# Substitutions in an antibody Fv against a Sphingomonas DUF6894 protein

The target is a DUF6894 family protein from Sphingomonas, possibly a single domain of it.

Target sequence: MRRYFFHVYNGTGLTKDREGQELTDLAAARKVALAGIRSLLGEELESGLVDLNGRLDICDREGTVLLSVPFREAIELRIPDGDEP

Starting Fv: VH: DVQLQESGPSLVKPSQTLSLTCSVTGDSITNHYWSWIRKFPGNRLEYMGFVLDPEYIGYNPSLKSRISITRDTSKNQYYLDLNSVTTEDTATYYCANFLFAYWGQGTLVTVSA VL: DIVLTQSPATLSVTPGNSVSLSCRASQSISNYLHWYQQKSHESPRLLIKYATELQSGIPSRFSGSGSGTDFTLSINSVETEDFGMYFCQQDYRRSLTFGGGTKLEIK

Co-folded model of the target and the binder:
Amino acid sequence: MRRYFFHVYNGTGLTKDREGQELTDLAAARKVALAGIRSLLGEELESGLVDLNGRLDICDREGTVLLSVPFREAIELRIPDGDEP
Amino acid sequence: DVQLQESGPSLVKPSQTLSLTCSVTGDSITNHYWSWIRKFPGNRLEYMGFVLDPEYIGYNPSLKSRISITRDTSKNQYYLDLNSVTTEDTATYYCANFLFAYWGQGTLVTVSA
Amino acid sequence: DIVLTQSPATLSVTPGNSVSLSCRASQSISNYLHWYQQKSHESPRLLIKYATELQSGIPSRFSGSGSGTDFTLSINSVETEDFGMYFCQQDYRRSLTFGGGTKLEIK
């Protein structure tokens, strides 16, 4: 068990996770990050905007980035014409 | 602090499998995302692949048919296997972690008959 | 694959002068561009992450700029320890790629 911190970078800047979460390993932390991103994008969708220009950084207590998860990795978009490369 | 050290043979014959070990100290490998990178003569760097856990592994498409990256959490090590090597696989091999902020010292592997 | 093209291939400079190194991506990679230095017989060292963020322990004479497709590493008042290879690297996609490098050498 280790405590992981989930910091969000998006168009409004950096939102830090001050509390963190105890998880078994980084693989578990990545699953939490994906779910958190999906929840964030779901809330934005309610106001008609989905902005994929963000990322979530999984950090240790010292602030070291252990893994960076771009928002686009949490979802799959299927858009007629103009799908991103 | 996290430290990485590559180990393995310095000479491998063509058609054989190149096998390297990255030994990690200072933290558990389950807390990090680990990569292999190589530098060819002439200073070209090539990303080879990564491992987080057995279900999240990625390989450079140019190597996908020949490469395997695995880990052993009980030994705090991760491994590179590159099959069917040729002289073009002669390079310095590095293990590294996220954003390549921590690199091993590198190990030169020569593929020669 | 996302191709990173670095220019110039070699840059000769007198210590004390300033230089800029270019990295161009074959498609937009937002700010997922990182800069490394590698001196002879050493492992690469991260200088700049996410195009503009100076890595801890790196001298402030190094800076990064750009986004999208055009990125620049700047070294203000080059010092003798700065000579070596400089690489850009993208992780916009999981198929990470490096640029071909720029050799910074004494004039």
């Amino acid at each position: 068990m280790r405590r992981y911190f989930f910091h969000v970078y998006n168009g409004t800047g950096l939102t830090k996770d001050r509390e963190g979460q105890e998880l078994t390993d980084l693989a578990a932390a990545r699953k939490v990050a994906l779910a958190g991103i999906r929840s964030l994008l779901g809330e934005e969708l309610e106001s008609g905007l989905v902005d994929l220009n963000g990322r979530l950084d999984i950090c240790d207590r010292e602030g070291t980035v252990l893994l960076s998860v771009p928002f686009r990795e949490a979802i799959e978009l299927r858009i007629p014409d103009g799908d991103e490369p | 602090d996290v430290q990485l050290q590559e180990s393995g043979p310095s000479l491998v014959k063509p058609s054989q499998t190149l096998s390297l070990t990255c030994s990690v100290t200072g933290d558990s490998i389950t807390n990090h995302y680990w990569s292999w990178i190589r530098k060819f003569p002439g200073n070209r760097l090539e990303y080879m692949g990564f491992v987080l856990d057995p279900e999240y592994i990625g390989y450079n498409p140019s190597l996908k048919s020949r490469i395997s990256i695995t880990r052993d959490t009980s030994k705090n090590q991760y491994y590179l296997d590159l099959n069917s090597v040729t002289t073009e696989d002669t390079a310095t091999y590095y293990c590294a972690n996220f954003l390549f902020a921590y690199w091993g010292q590198g190990t030169l592997v020569t593929v020669s008959a | 694959d996302i191709v990173l093209t670095q220019s110039p291939a070699t840059l000769s400079v007198t210590p004390g002068n300033s230089v800029s190194l270019s990295c161009r991506a074959s498609q937009s990679i937002s700010n997922y561009l990182h800069w490394y230095q590698q001196k002879s017989h050493e492992s690469p060292r991260l200088l700049i992450k996410y195009a503009t963020e100076l890595q801890s322990g790196i001298p402030s004479r190094f800076s990064g700029s750009g986004s999208g497709t055009d990125f620049t590493l700047s070294i203000n008042s080059v010092e003798t320890e700065d000579f070596g290879m400089y690489f850009c690297q993208q992780d916009y996609r999981r198929s990470l790629t490096f640029g071909g490098g720029t050799k910074l050498e004494i004039k």

All structures and binding effects here are computed by a model, not measured. Numbering is sequential along each chain. H: and L: mark the binder's heavy and light chains, and unprefixed residues belong to the target.

In the starting design, CDR-H1 meets Arg2, Tyr4 and the backbone of Leu26, while CDR-H2 rests on the helix bearing Leu26, Ala27 and Arg30. CDR-H3 lies along Val65 to Ser68, a stretch that is mostly strand. The light chain reaches Arg55, Ser68, Pro70 and Arg72. Each variant is compared with its parent, the best design so far.

## 1. H:Y33Q

H:Tyr33, in CDR-H1, packs against Leu67 on the target strand. The H:Y33Q variant is a keeper, predicted to bind far better, and becomes the parent.

Glutamine retains the Leu67 contact. Elsewhere, H:Tyr56 gains a hydrogen bond to Arg30, H:Phe98 leaves Val65, and L:Arg93 no longer sits close to the like-charged Arg72. A slimmer, more flexible side chain may let the surrounding loops settle better.

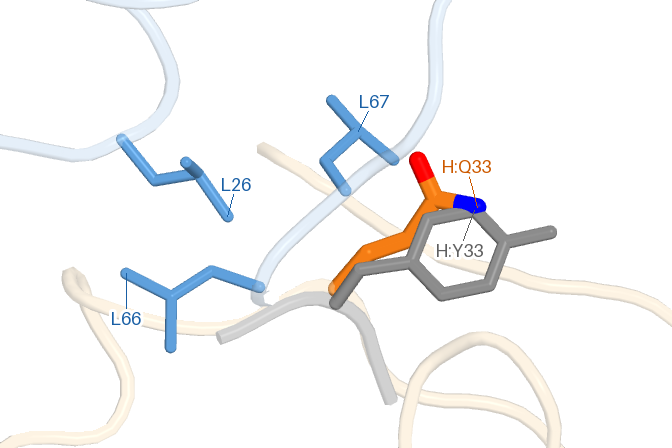
H:Y33Q beside Leu26, Leu66 and Leu67, with the old side chain gray, the new one orange and target residues blue. These views use one predicted model apiece and draw its polar contacts as dashes; the description keeps to bonds found in a majority of the models.

## 2. H:T30I + L:Y50I + L:Y92F

H:Thr30 forms a backbone hydrogen bond with Leu26. L:Tyr50 packs on Arg55 and hydrogen-bonds to Ser68, and L:Tyr92 holds Arg72 through packing and a backbone hydrogen bond. What this set produces is essentially unaltered predicted binding, so the parent stays.

H:Ile30 keeps the backbone bond and adds packing on Asp25. L:Ile50 still meets Arg55 but has no hydroxyl for Ser68, while L:Phe92 preserves the tyrosine's contacts. L:Arg93 moves back near Arg72. Small gains and losses may cancel.

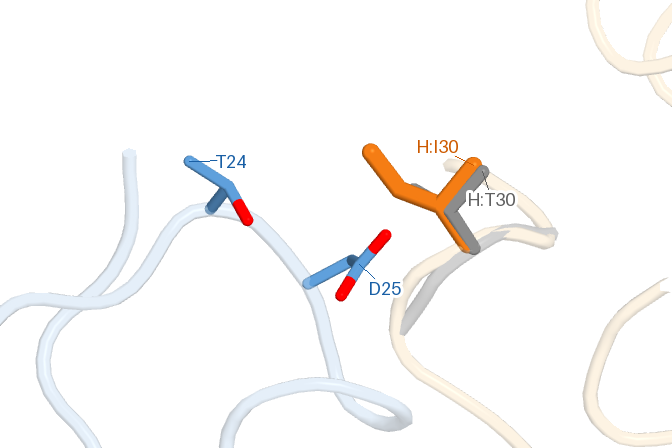
H:T30I with target Thr24 and Asp25.

## 3. H:T30Y

H:Thr30, in CDR-H1, engages Leu26 through its backbone. H:T30Y is expected to make the Fv a much looser binder than the parent, and is discarded.

Tyrosine keeps that bond and packs on Asp25, just as isoleucine did, so the contacts do not explain the drop. A large ring may be harder to fit beside this target loop than a compact branched side chain.

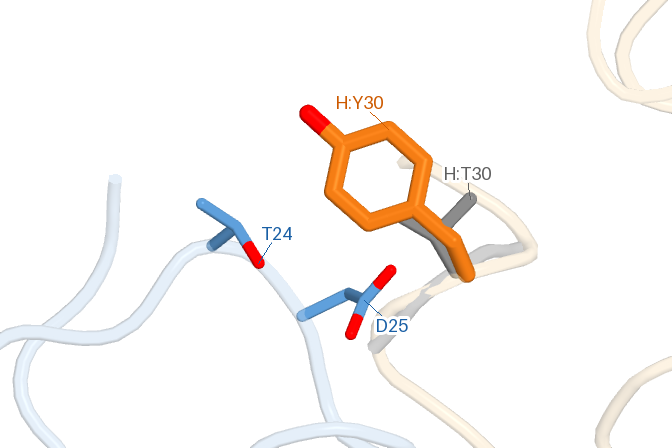
H:T30Y next to target Thr24 and Asp25.

## 4. H:L52F + L:Y32A + L:Y50L

H:Leu52, in CDR-H2, sits against Leu26, Ala27 and Arg30. L:Tyr32 packs on Pro70, and L:Tyr50 contacts Arg55 and Ser68. This variant is a drop, with worse predicted binding.

The pose shifts. H:Phe52 reaches Leu67 as well as the helix, L:Ala32 meets Tyr9 instead of Pro70, and L:Leu50 only grazes Leu14 and Arg55. H:Gln33 gains hydrogen bonds to the backbone of Leu66 and Ser68, but CDR-H1 loses its hold on Arg2 and Leu26. The trade appears unfavorable, though no single substitution can be blamed.

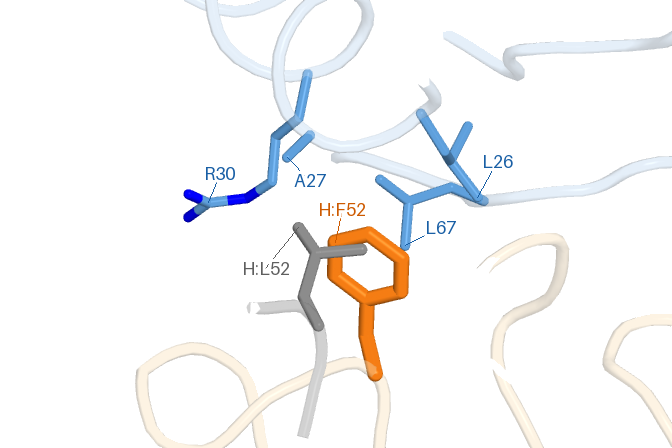
H:L52F among Leu26, Ala27, Arg30 and Leu67.

## 5. H:L52W

Here only H:Leu52, which packs on the target helix, changes. What H:L52W produces in the model is weaker binding, and the parent is retained.

Like phenylalanine, tryptophan extends to Leu67, the pose shifts, and H:Gln33 bonds to the strand backbone. The hydrogen bonds from H:Thr30 to Leu26 and from H:Asn31 to Tyr4 disappear, as does H:Asp53 packing on Ala27. Both aromatic variants suggest that extra bulk here levers CDR-H1 out of place.

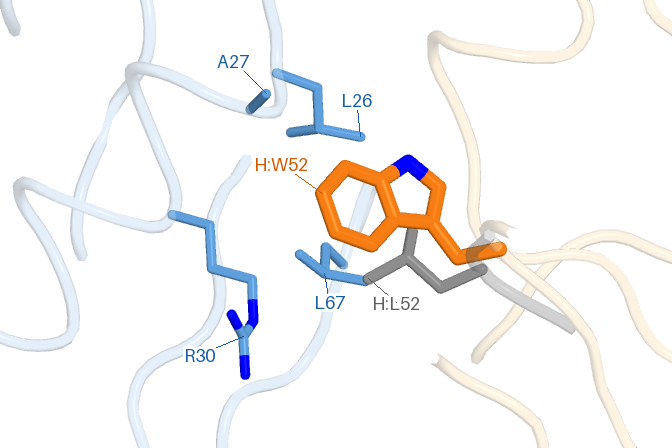
H:L52W with Leu26, Ala27, Arg30 and Leu67, the old binder laid onto the new pose.

## 6. H:Y56Q + L:E53F + L:R93W

H:Tyr56 packs on Arg30 and hydrogen-bonds to it. L:Glu53 forms a salt bridge with Arg55, and L:Arg93 hardly contacts Arg72. Together the substitutions are predicted to make a far looser binder, and none is kept.

H:Gln56 retains the hydrogen bond without the packing, L:Phe53 finds no steady partner, and L:Trp93 lies against Arg72. H:Phe98 also loses Leu66. Removing the acid that pairs with Arg55 is a plausible cause, but is not isolated.

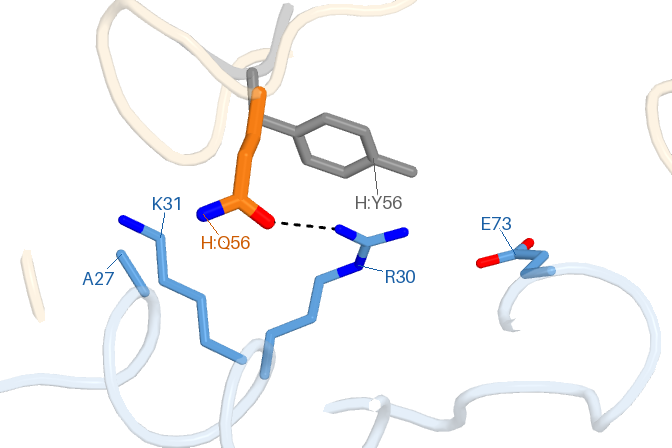
H:Y56Q near Ala27, Arg30, Lys31 and Glu73 of the target.

## 7. H:Y56N + H:F98Y + L:K49R

H:Tyr56 contacts Arg30, H:Phe98 in CDR-H3 covers Leu66 to Ser68, and the framework residue L:Lys49 just brushes Val65. This variant is a keeper, with better predicted binding, and all three substitutions enter the parent.

H:Asn56 keeps the hydrogen bond to Arg30, and H:Tyr98 extends its packing to Val65, which H:Leu99 now also touches. L:Arg49 forms a salt bridge with Asp57, hydrogen-bonds to Ser68 and packs on Val65, although it lies near the positive Arg55. L:Tyr50 loses its bond to Ser68, L:Tyr92 loses its backbone bond to Arg72, and L:Arg93 approaches Arg72. The added contacts around the strands probably outweigh these costs, but the credit belongs to the set.

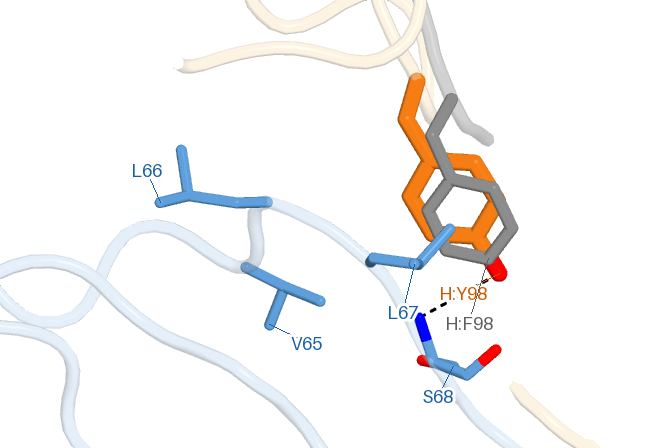
H:F98Y along Val65, Leu66, Leu67 and Ser68.

## 8. L:Y92I

L:Tyr92, in CDR-L3, packs on Arg72 and still makes a hydrogen bond to it. What L:Y92I produces is about the same predicted binding, leaving the parent in place.

Isoleucine makes only glancing contact with Arg72. Since giving up the ring and hydroxyl has so little effect, this contact seems to contribute little.

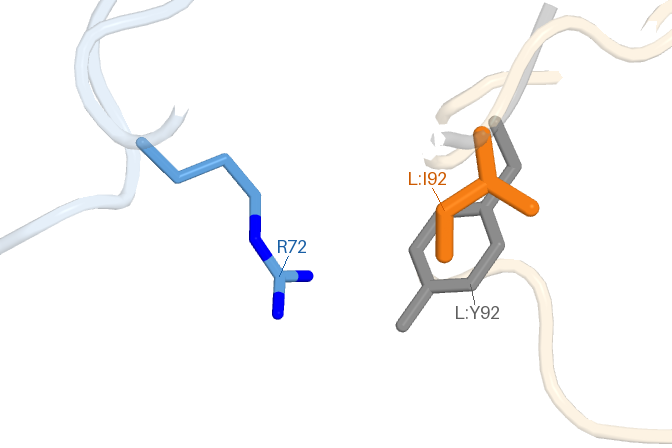
L:Y92I beside target Arg72.

## 9. H:A101T + L:N31T + L:Y32W

H:Ala101, in CDR-H3, grazes Thr64. In CDR-L1, L:Asn31 has no steady target contact and L:Tyr32 packs on Pro70. The combination is expected to make the Fv neither tighter nor looser, and is not carried forward.

Neither new threonine engages the target consistently. L:Trp32 spans Arg55 and Pro70, and L:Tyr50 regains its bond to Ser68. The broader contact brings no net benefit in this combination.

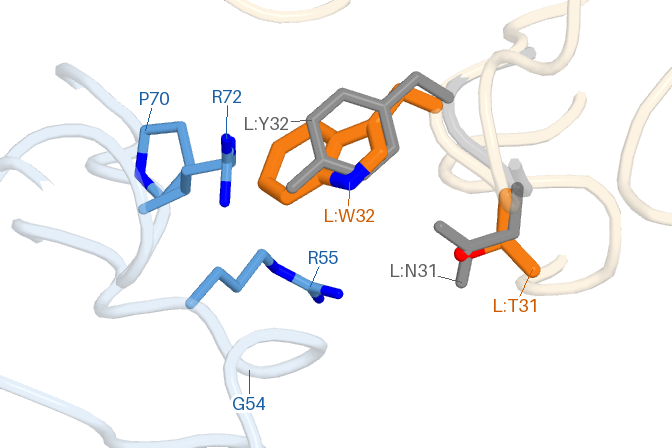
L:Y32W and L:N31T with Gly54, Arg55, Pro70 and Arg72.

## 10. H:A101T

H:Ala101, with its faint contact to Thr64, is now changed alone. The H:A101T variant is predicted to bind better and becomes the parent.

Threonine has no steady target contact, so the interface offers no direct explanation. Its branched side chain may help shape CDR-H3. The result also suggests that the light-chain substitutions in variant 9 masked its benefit.

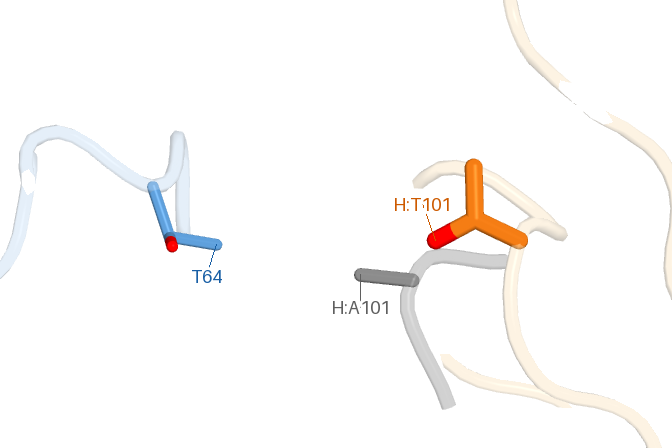
H:A101T with target Thr64.

## 11. H:Y98L

In the parent, H:Tyr98 packs on Leu66, Leu67 and Ser68 and hydrogen-bonds to the Ser68 backbone. What H:Y98L produces is much weaker predicted binding, so tyrosine stays.

Leucine makes no stable contact. H:Leu99 picks up Leu66, and L:Tyr50 and L:Tyr92 recover hydrogen bonds, without making up the loss. Leucine probably lacks the reach and flat face needed to cover the strand, and its side chain cannot hydrogen-bond.

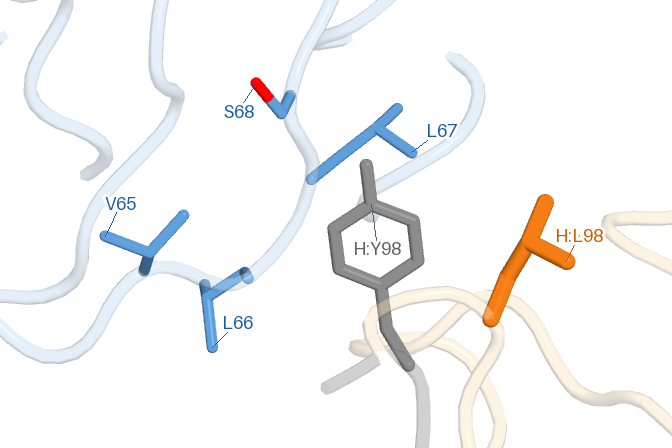
H:Y98L with the target stretch from Val65 to Ser68.

## 12. L:R49K

L:Arg49 pairs with Asp57 and hydrogen-bonds to Ser68, close to Arg55. Reverting it with L:R49K is expected to give a far looser binder, and the variant is set aside.

Lysine merely skims Val65, and renewed contacts from L:Tyr50 and L:Tyr92 do not compensate. Positive charge alone is evidently insufficient. Arginine's longer side chain and broad guanidinium group probably let it bridge Asp57 and Ser68, which supports a role for it in the gain of variant 7.

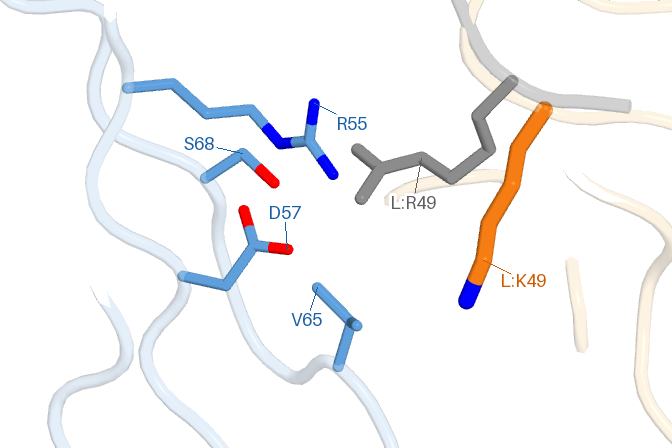
L:R49K with Arg55, Asp57, Val65 and Ser68.

## 13. H:Y98H

H:Tyr98 again starts against Leu66 to Ser68, bonded to the strand backbone. The H:Y98H variant is a drop, predicted to bind far worse.

Histidine keeps only a marginal contact with Leu67, while L:Tyr92 gains packing on Arg72. Taken with leucine, this suggests that neither hydrophobicity nor a small polar ring is enough, and that the site needs a larger aromatic side chain.

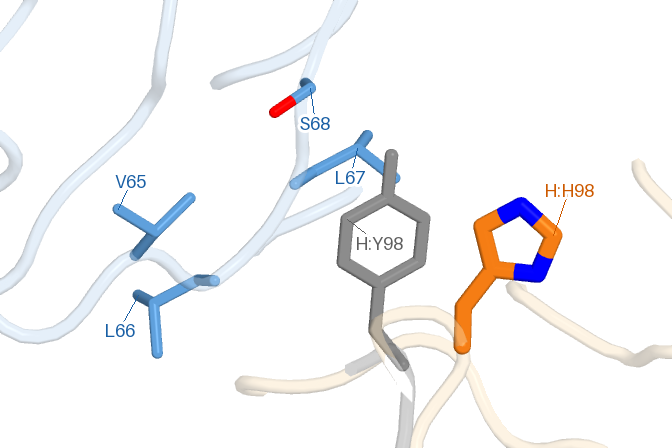
H:Y98H facing Val65, Leu66, Leu67 and Ser68.

## 14. H:N31D

H:Asn31, in CDR-H1, packs on Arg2 and hydrogen-bonds to Tyr4. What H:N31D produces is far weaker modelled binding, and asparagine is retained.

Aspartate gains a salt bridge with Arg2 but loses the Tyr4 bond. Elsewhere, L:Ser30 bonds to Asn53 and L:Tyr92 packs on Arg72. Arg2 already has H:Asp27 as a partner, so another acid may add too little to repay the lost bond and the cost of shedding water.

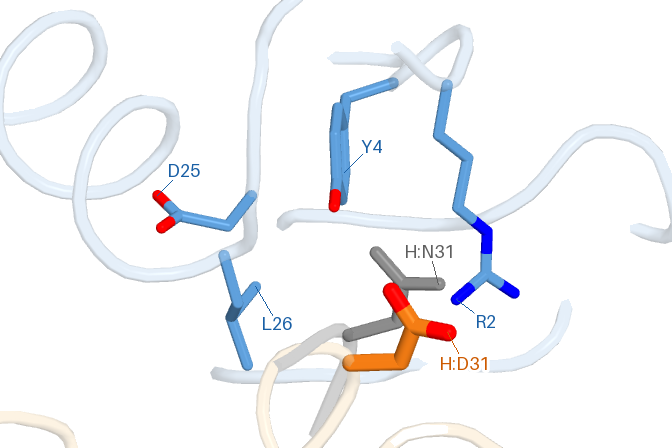
H:N31D with Arg2, Tyr4, Asp25 and Leu26.

## 15. H:N31D + H:Q33L + L:R49K

H:Asn31 contacts Arg2 and Tyr4, H:Gln33 packs on Leu67, and L:Arg49 links Asp57 and Ser68. Changing them together is predicted to make a much looser binder, and the parent stands.

The model finds no reliable placement, so new contacts cannot be assigned. H:N31D and L:R49K were each unfavorable alone and may account for the result. The effect of H:Q33L remains unknown.

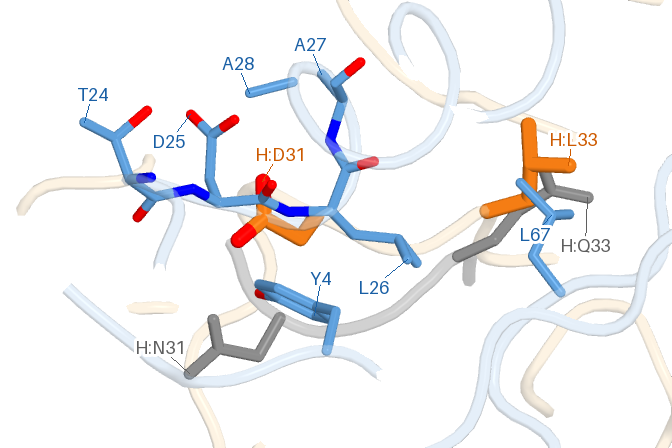
H:N31D and H:Q33L near Tyr4, Asp25, Leu26 and Leu67, with the variant laid onto the earlier design's pose.

## The final design

The best design is variant 10, carrying H:Y33Q + H:Y56N + H:F98Y + H:A101T + L:K49R. Its interface is confidently modelled, and its predicted binding is far better than that of the starting design.

Final Fv: VH: DVQLQESGPSLVKPSQTLSLTCSVTGDSITNHQWSWIRKFPGNRLEYMGFVLDPENIGYNPSLKSRISITRDTSKNQYYLDLNSVTTEDTATYYCANYLFTYWGQGTLVTVSA VL: DIVLTQSPATLSVTPGNSVSLSCRASQSISNYLHWYQQKSHESPRLLIRYATELQSGIPSRFSGSGSGTDFTLSINSVETEDFGMYFCQQDYRRSLTFGGGTKLEIK

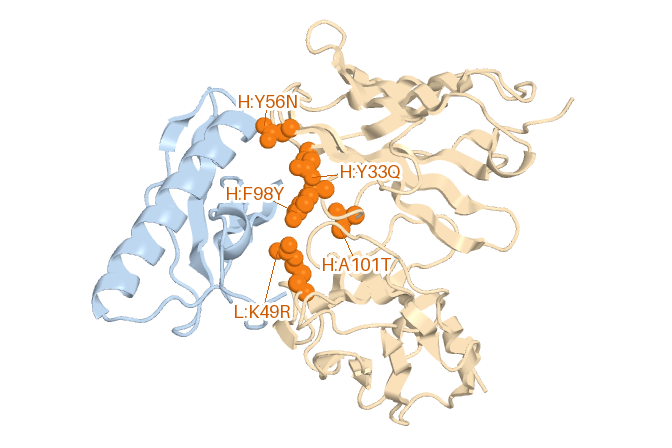
The final complex, with the target pale blue, the binder pale orange and side chains that differ from the start as orange spheres.

## What this target wants

The predictions favor a firm hold on the target's strands: tyrosine at H:98 to cover Leu66 to Ser68, arginine at L:49 to join Asp57 and Ser68, and glutamine rather than tyrosine at H:33 against Leu67. Threonine at H:101 helps, apparently indirectly.

Around the helix and neighboring strand, they favor moderate size and a neutral amide: leucine at H:52, a compact residue at H:30, and asparagine at H:31 for Tyr4. Asparagine at H:56 suffices to bond Arg30. The acids at H:27 and L:53, paired with Arg2 and Arg55, seem worth keeping, although neither was tested alone. L:92 is comparatively tolerant.

The predictions argue against aromatic bulk at H:30 or H:52, leucine or histidine at H:98, lysine at L:49 and aspartate at H:31. An added contact, even a salt bridge, need not improve predicted binding when it displaces an existing one.